# Mutating a minibinder against a DUF7768 protein

The starting design is a 69-residue minibinder whose three helices lie against a DUF7768 domain-containing protein from Eubacteriales.

Starting design: MTEKEFEEFLRKNFPGGKEYRKKFKKFFREILKELIAETGKDELSDEEWAEILADAMILAEKRVLATLQ

Target: MDEHNSEGCPEHIATLSLDCAAQKEIRRRSLVYICSPFAGDTKHNIIRVLGYCRFAVSKGFIPLAPHLHYPQFMDDSDQKERELGLYFALVLLSKCDQLWVFGHRVSDGMAQEISKAKKQGIPIRHFTEKCEEVQVT

A model of the two together, with the target as the first chain:
Amino acid sequence: MDEHNSEGCPEHIATLSLDCAAQKEIRRRSLVYICSPFAGDTKHNIIRVLGYCRFAVSKGFIPLAPHLHYPQFMDDSDQKERELGLYFALVLLSKCDQLWVFGHRVSDGMAQEISKAKKQGIPIRHFTEKCEEVQVT
Amino acid sequence: MTEKEFEEFLRKNFPGGKEYRKKFKKFFREILKELIAETGKDELSDEEWAEILADAMILAEKRVLATLQ
């Protein structure tokens, strides 16, 4: 819908200014990588990750959760494909402003994500499964 | 808290998860096709795929959020 509209004139800008201002605000928001357990019970983990994404949005951030989407077009039965999926996710992480870790359990994939964020100086924030920030040193 | 209670907590406090996911999938596929076409290549390296997937992911998220305002 919006992609069919050109840039507005003064009158369009008044109405589209609210939309344009929102789009500019969204473009300025920080990108946060959602780091949480995904292996095992995929259905429950999808619901959790979606919730963490919505939580990040409610705080004014742009959530990125590659594990929610990348595995859907890769063969999870193939270990090479899983390793490639992690590689893709780590490249995405390198473009993010923060890493947000949810829950107390750290899987092998999560450990690699945390390690990369530390090496790149990407701030890491920790949250409980209820989206309550935990203070760690 | 049970899994069902946690799902209700998320739904109550952070509504629109199903709609969010549906819109994301649609925009991600559309943007991915556009970025691939812009390369003009028949095959992409793993490194090229990683960059295109990351860019498509970021653009799709921004587009979804713009439509949910």
């Amino acid at each position: 819908m919006d992609e069919h509209n050109s840039e507005g004139c003064p009158e369009h800008i008044a109405t589209l200014s609210l939309d344009c201002a929102a789009q500019k605000e969204i473009r300025r928001r920080s990108l946060v990588y959602i780091c949480s357990p995904f292996a095992g019970d995929t259905k429950h983990n999808i619901i959790r990750v979606l919730g963490y994404c919505r939580f990040a949005v409610s705080k004014g951030f742009i959530p990125l959760a590659p594990h929610l989407h990348y595995p859907q077009f890769m063969d999870d039965s193939d270990q090479k494909e899983r390793e490639l999926g992690l590689y893709f996710a780590l490249v995405l992480l390198s473009k993010c402003d923060q890493l947000w870790v949810f829950g107390h359990r750290v899987s092998d994939g999560m450990a690699q994500e945390i390690s990369k964020a530390k090496k790149q100086g990407i701030p890491i924030r920790h949250f409980t499964e209820k989206c309550e920030e935990v203070q760690v040193t | 808290m049970t899994e069902k209670e946690f799902e209700e907590f998320l739904r109550k406090n952070f509504p629109g998860g199903k709609e969010y996911r549906k819109k994301f999938k649609k925009f991600f596929r559309e943007i991915l096709k556009e970025l691939i076409a812009e390369t003009g290549k028949d095959e992409l390296s793993d490194e090229e795929w990683a960059e295109i997937l990351a860019d498509a992911m970021i653009l799709a998220e921004k587009r979804v959020l713009a439509t949910l305002q």

Binder helices 1 and 2 and the loop between them rest on the target helix spanning H44 to F55, with helix 2 also reaching target H69. Helix 3 covers a largely hydrophobic surface that includes target L64, Y70, F88 and L92, and forms salt bridges with target K95.

None of these binders has been made or tested; all structures and binding effects are predictions.

## P15V

Does P15V give the target a stronger partner than the starting design? No, the prediction is an equivalent one.

Binder P15, in the loop after helix 1, only grazes target R54, and valine makes no lasting contact. Binder L65 also loses target I26. Little seems to depend on the proline ring, and the starting design remains the running best.

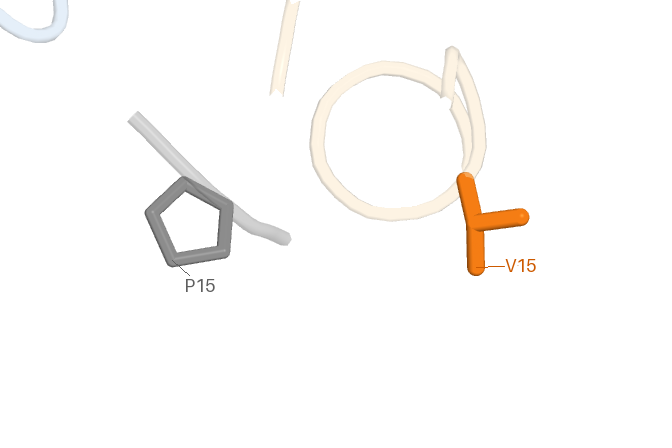
P15V, with the old binder laid onto the new pose, the old side chain gray and the new one orange; target residues, blue in other close-ups, are too distant to draw. Each close-up shows one of several predicted models, with close polar atoms joined by dashes; the text goes by what most predictions agree on, which may be fewer bonds.

## F28Y+I58L

Is F28Y+I58L a gain or a loss for binding? As modelled, a loss.

In helix 2, F28 brushes target Y70, whereas tyrosine rests against target F73. In helix 3, I58 nestles among target L31, L64, L92 and K95, but leucine keeps only L31. Moving the side chain's branch point may spoil that fit, although neither mutation is tried alone. Both are dropped.

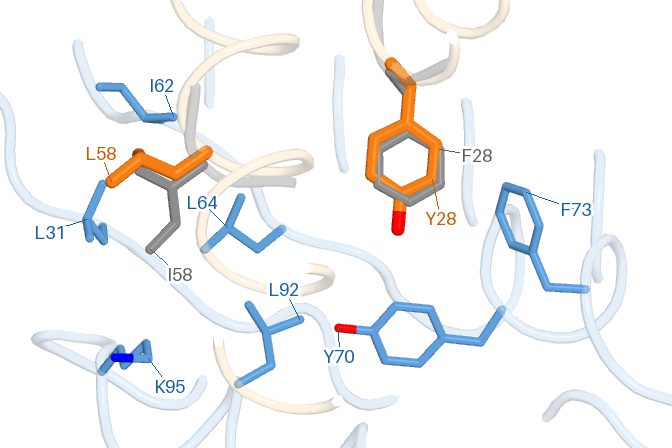
I58L and F28Y with target L31, L64, Y70, F73, L92 and K95.

## E51R+L65V

What happens when the binder carries E51R+L65V? Predicted binding stays about level.

Both sites are in helix 3. Arginine gives up the salt bridge from E51 to target K95, while valine still reaches target I26, V57 and I62, as L65 does. Elsewhere, binder Q69 gains a hydrogen bond to target R29, and binder Y20 loses target L50. The salt bridge may be dispensable, or its loss may be offset. Neither mutation is kept.

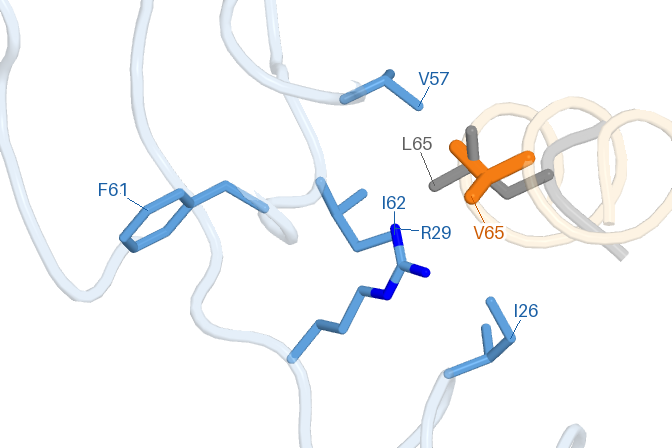
L65V with target I26, R29, V57, F61 and I62.

## R21L+L53M

If the binder carried R21L+L53M, would binding get stronger? Yes, it is predicted to strengthen.

In helix 2, R21 lies against target I46 and L50, while leucine touches L50 and L68, plausibly suiting these nonpolar neighbours better than a charged residue. In helix 3, methionine retains the contacts of L53 with target Y70 and F88, and its flexibility may help it fit their rings. Helix 1's contacts also rearrange. The credit cannot be divided, and both mutations enter the running best.

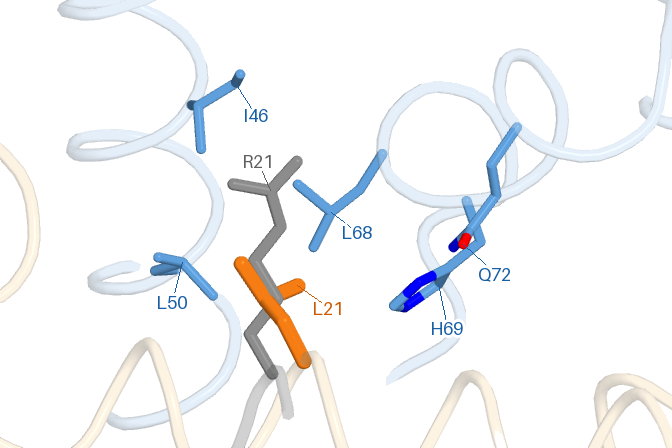
R21L with target I46, L50, L68, H69 and Q72.

## A54F

Does A54F damage binding? It does; predicted binding suffers badly.

A54, in helix 3, sits against target L92 and K95. Phenylalanine adds target L31, but the binder shifts position and helix 1 changes partners. The likely reason is that alanine lets helix 3 approach closely, leaving too little room for a ring. Alanine stays.

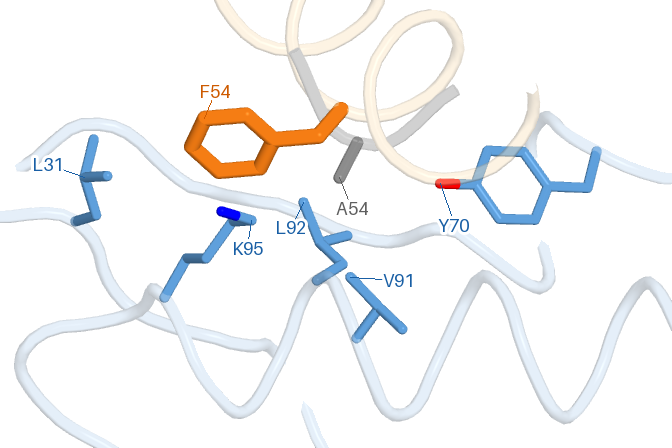
A54F with target L31, Y70, V91, L92 and K95.

## Y20H

If we introduce Y20H, should we expect the binder to improve? Yes, an improvement is expected.

Y20, in helix 2, touches target L50 and hydrogen-bonds to target H69. Histidine instead lies against target R54 and hydrogen-bonds to it. A neutral histidine can accept a hydrogen bond from arginine, which may explain the gain. Helix 1 also resettles, with binder E3 forming a salt bridge to target R48. Y20H joins R21L+L53M in the running best.

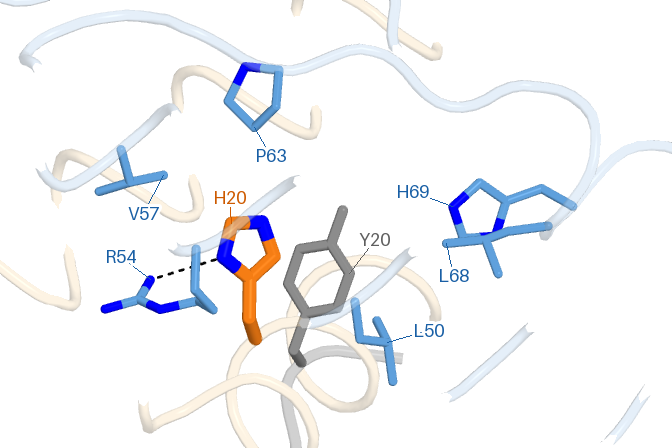
Y20H with target L50, R54, V57, P63, L68 and H69.

## F14L

Does F14L give the target a stronger partner than the running best? No, a weaker one is predicted.

From the loop after helix 1, F14 covers target R54, F55 and C131. Leucine touches only target I47, and the polar links from binder E3 and E7 to target R48 and H44 disappear. The broad, flat ring probably anchors this loop and helps position helix 1. Phenylalanine stays.

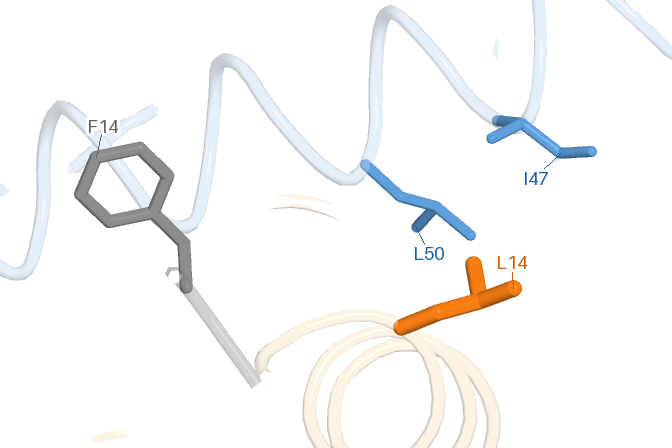
F14L, with the old binder laid onto the new pose, beside target I47 and L50.

## E61V

Is E61V a gain or a loss for binding? Seemingly a large loss, as computed.

E61, in helix 3, lies along target strand residues P63 and L64. Valine touches I62 and L64 on that strand, while distant helix 1 loses contacts, including its salt bridge to target R48. Glutamate's length or polarity may matter, but the local contacts do not explain so large a drop. The mutation is discarded.

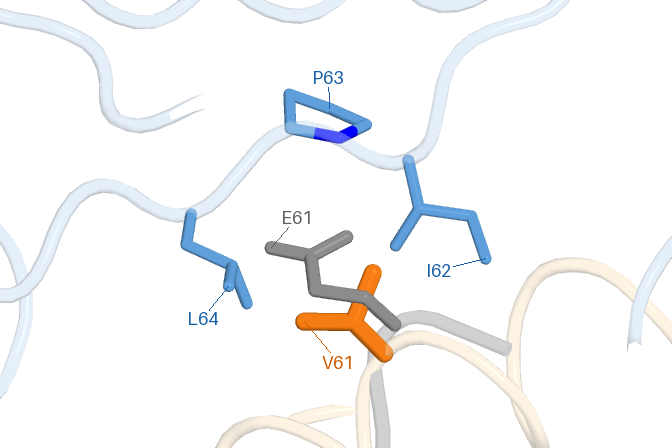
E61V with target I62, P63 and L64.

## F9Y+E61V

What happens when the binder carries F9Y+E61V? Modelled binding deteriorates sharply.

F9, in helix 1, leans on target K130, whereas tyrosine finds no steady partner. V61 again trades target P63 for I62, and the salt bridge to target R48 again goes. Since E61V alone causes a large decline, we learn little about F9Y except that it offers no rescue. Neither is kept.

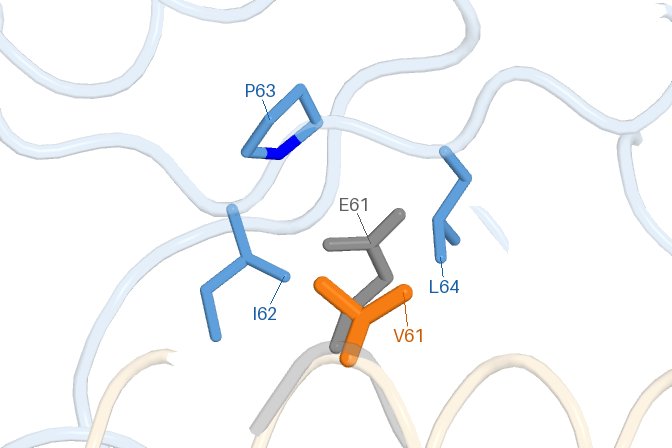
E61V in the F9Y+E61V design, with target I62, P63 and L64.

## A50D

If the binder carried A50D, would binding get stronger? No, it is predicted to weaken greatly.

A50, in helix 3, fits against target Y87, F88 and V91. Aspartate keeps the aromatic neighbours and gains a salt bridge to target R82, but loses V91, while binder D46 loses target L84. Stripping water from a carboxylate in this hydrophobic patch probably costs more than the salt bridge repays, and the extra size may hurt too. Alanine stays.

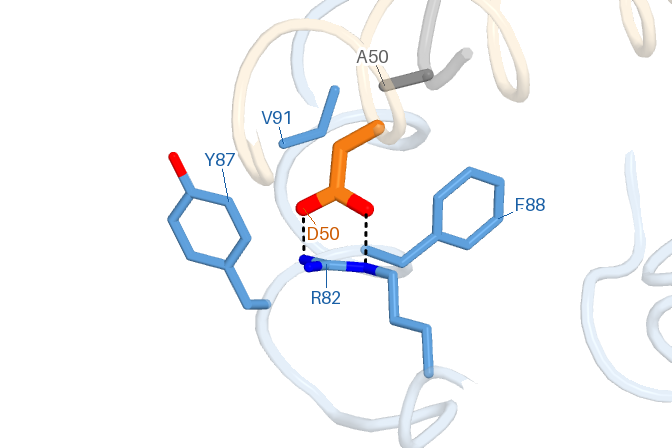
A50D with target R82, Y87, F88 and V91.

## I58A+E61V

Does I58A+E61V damage binding? It does; computed binding suffers severely.

Shortening I58 to alanine removes helix 3's packing at this position against target L31, L92 and K95, leaving a faint touch on L64. V61 again meets target I62 and L64. Emptying a hydrophobic site is plausibly costly, but E61V could account for the result by itself. The running best stands.

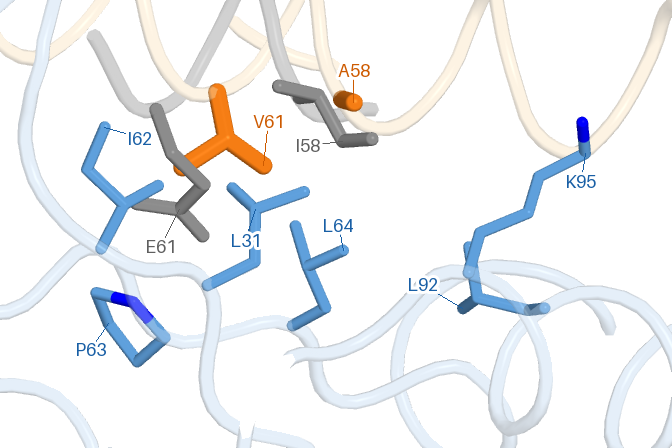
E61V and I58A with target L31, I62, P63, L64, L92 and K95.

## F24Y

Should we expect F24Y to improve the binder? No, expect no meaningful change.

F24, in helix 2, rests against target H69, and tyrosine does the same. The ring is preserved, and the added hydroxyl appears to be tolerated without gaining a hydrogen bond to the target. The running best keeps phenylalanine.

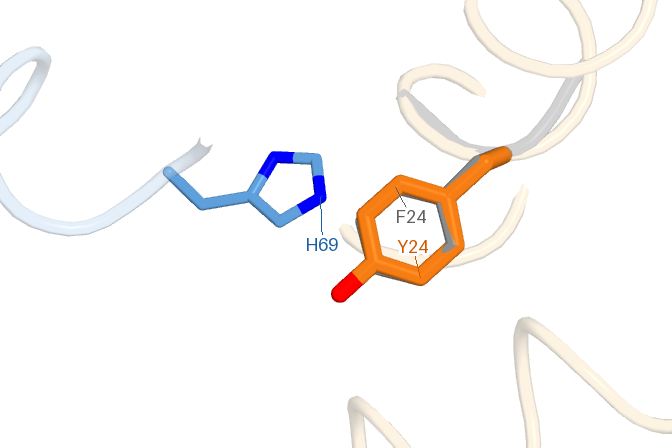
F24Y with target H69.

## E7M+F14H

Does E7M+F14H make a stronger partner for the target? No, the prediction is a weaker one.

In helix 1, methionine keeps the packing of E7 against target H44 and I47 but loses the hydrogen bond to H44. In the loop, histidine retains the contacts of F14 with target R54, F55 and C131 and adds G51. The missing hydrogen bond, the more polar ring or both could be responsible. Both mutations are dropped.

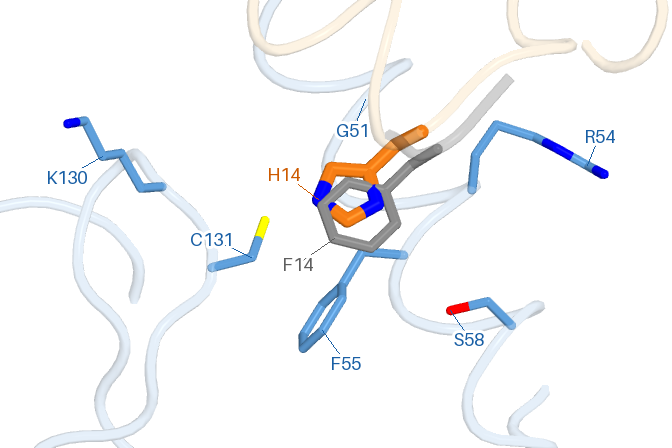
F14H with target G51, R54, F55, S58, K130 and C131.

## L10Q+A50M

Is L10Q+A50M a gain or a loss? Seemingly a heavy loss in predicted binding.

In the running best, L10 of helix 1 lies over target R48, G51 and Y52, and A50 of helix 3 meets target Y87, F88 and V91. The new design cannot be placed reliably, so its contacts are unknown. Glutamine may be too polar for its site, or methionine too large, but their effects cannot be separated. Neither is carried forward.

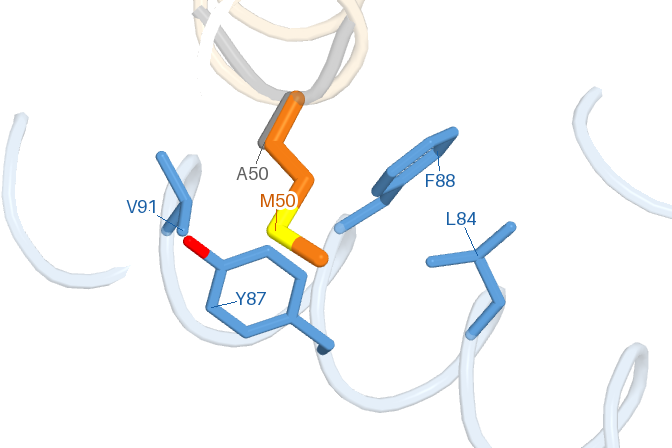
A50M, with the variant laid onto the earlier design's pose, beside target L84, Y87, F88 and V91.

## F24K

What happens to binding with F24K? It is predicted to deteriorate steeply.

Lysine in helix 2 touches target L68 in place of H69. Binder F28 takes up contact with H69, while helix 1 loses its salt bridge to target R48. Given that tyrosine is tolerated, position 24 seems to need an aromatic ring, for which a flexible, charged chain is a poor substitute. Phenylalanine stays.

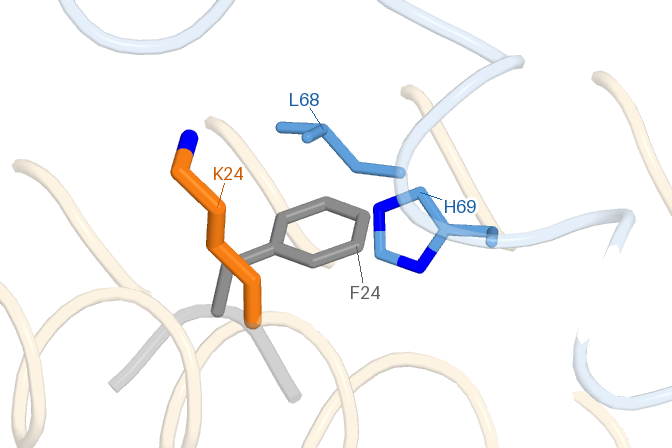
F24K with target L68 and H69.

## L59E

Would binding get stronger with L59E? No, it is expected to stay about the same.

L59, in helix 3, has no persistent target contact, while glutamate forms a salt bridge with target R27. Binder K62 switches from target I26 to R27, and binder L32 reaches target F73. However, binder R63 now sits near the like charge of R27. That repulsion, or competition from water, may cancel the benefit. The mutation is not adopted.

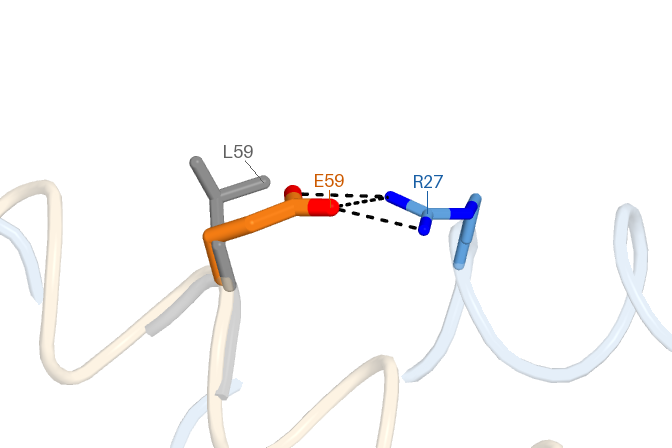
L59E with target R27.

## E61W

Does E61W harm binding? It does, and the predicted damage is large.

Tryptophan in helix 3 keeps target P63, hydrogen-bonds to its backbone and exchanges target L64 for I62. Meanwhile, binder F6, L10 and F14 lose target K130, Y52 and C131, respectively. With both small and large hydrophobic replacements faring poorly, glutamate's slender shape or charge may be what seats the binder here. E61 stays.

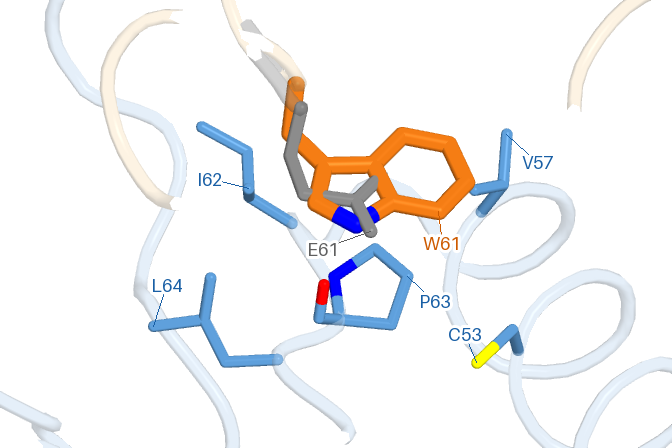
E61W with target C53, V57, I62, P63 and L64.

## F9I+L10K

If we introduce F9I+L10K, should the binder improve? No, expect a decline.

In helix 1, isoleucine loses the contact F9 makes with target K130. Lysine leaves the site L10 occupies on target R48, G51 and Y52 and touches I47 instead. Binder F14 also loses target F55 and C131. Together with L10Q+A50M, this suggests that position 10 prefers a nonpolar residue, although neither design isolates it. Both mutations are discarded.

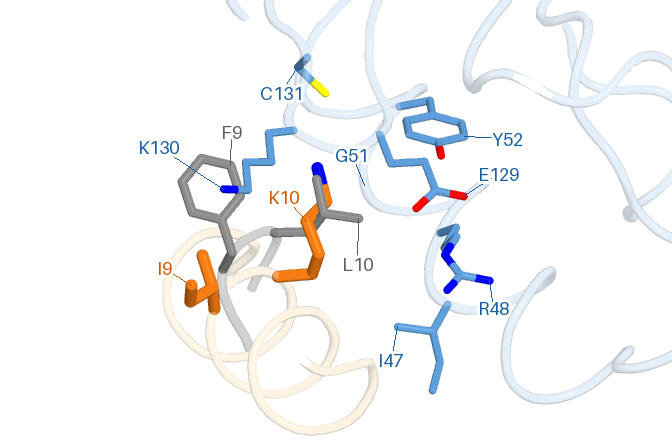
L10K and F9I with target I47, R48, G51, Y52, K130 and C131.

## Y20H+R21L+L53M

The best design overall carries Y20H+R21L+L53M. It is predicted to bind better than the starting design, and its interface is modelled with confidence.

Final design: MTEKEFEEFLRKNFPGGKEHLKKFKKFFREILKELIAETGKDELSDEEWAEIMADAMILAEKRVLATLQ

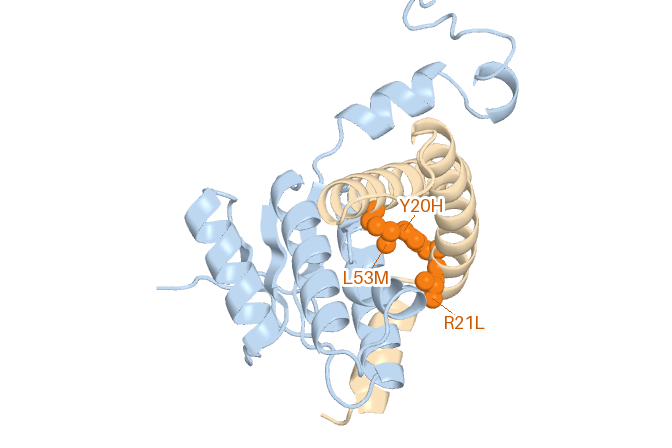
The whole final complex, with the target pale blue, the binder pale orange and the Y20H, R21L and L53M side chains as orange spheres.

Along binder helix 3, the predictions favor a close fit to the target's hydrophobic surface: small alanines at 50 and 54, probably isoleucine at 58, and glutamate at 61 beside the target strand. Binder W49 and M57 also pack here, though neither is varied. Methionine at 53 is favored as a pair with leucine at 21.

Elsewhere on the binder, they favor phenylalanine at 14 against target R54 and F55, histidine at 20 hydrogen-bonding to R54, an aromatic ring at 24 against target H69 and, less certainly, leucine at 10.

They argue against bulk at binder position 54, aspartate at 50, lysine at 24 and hydrophobic replacements at 61, even when the new side chain brings a salt bridge or hydrogen bond of its own.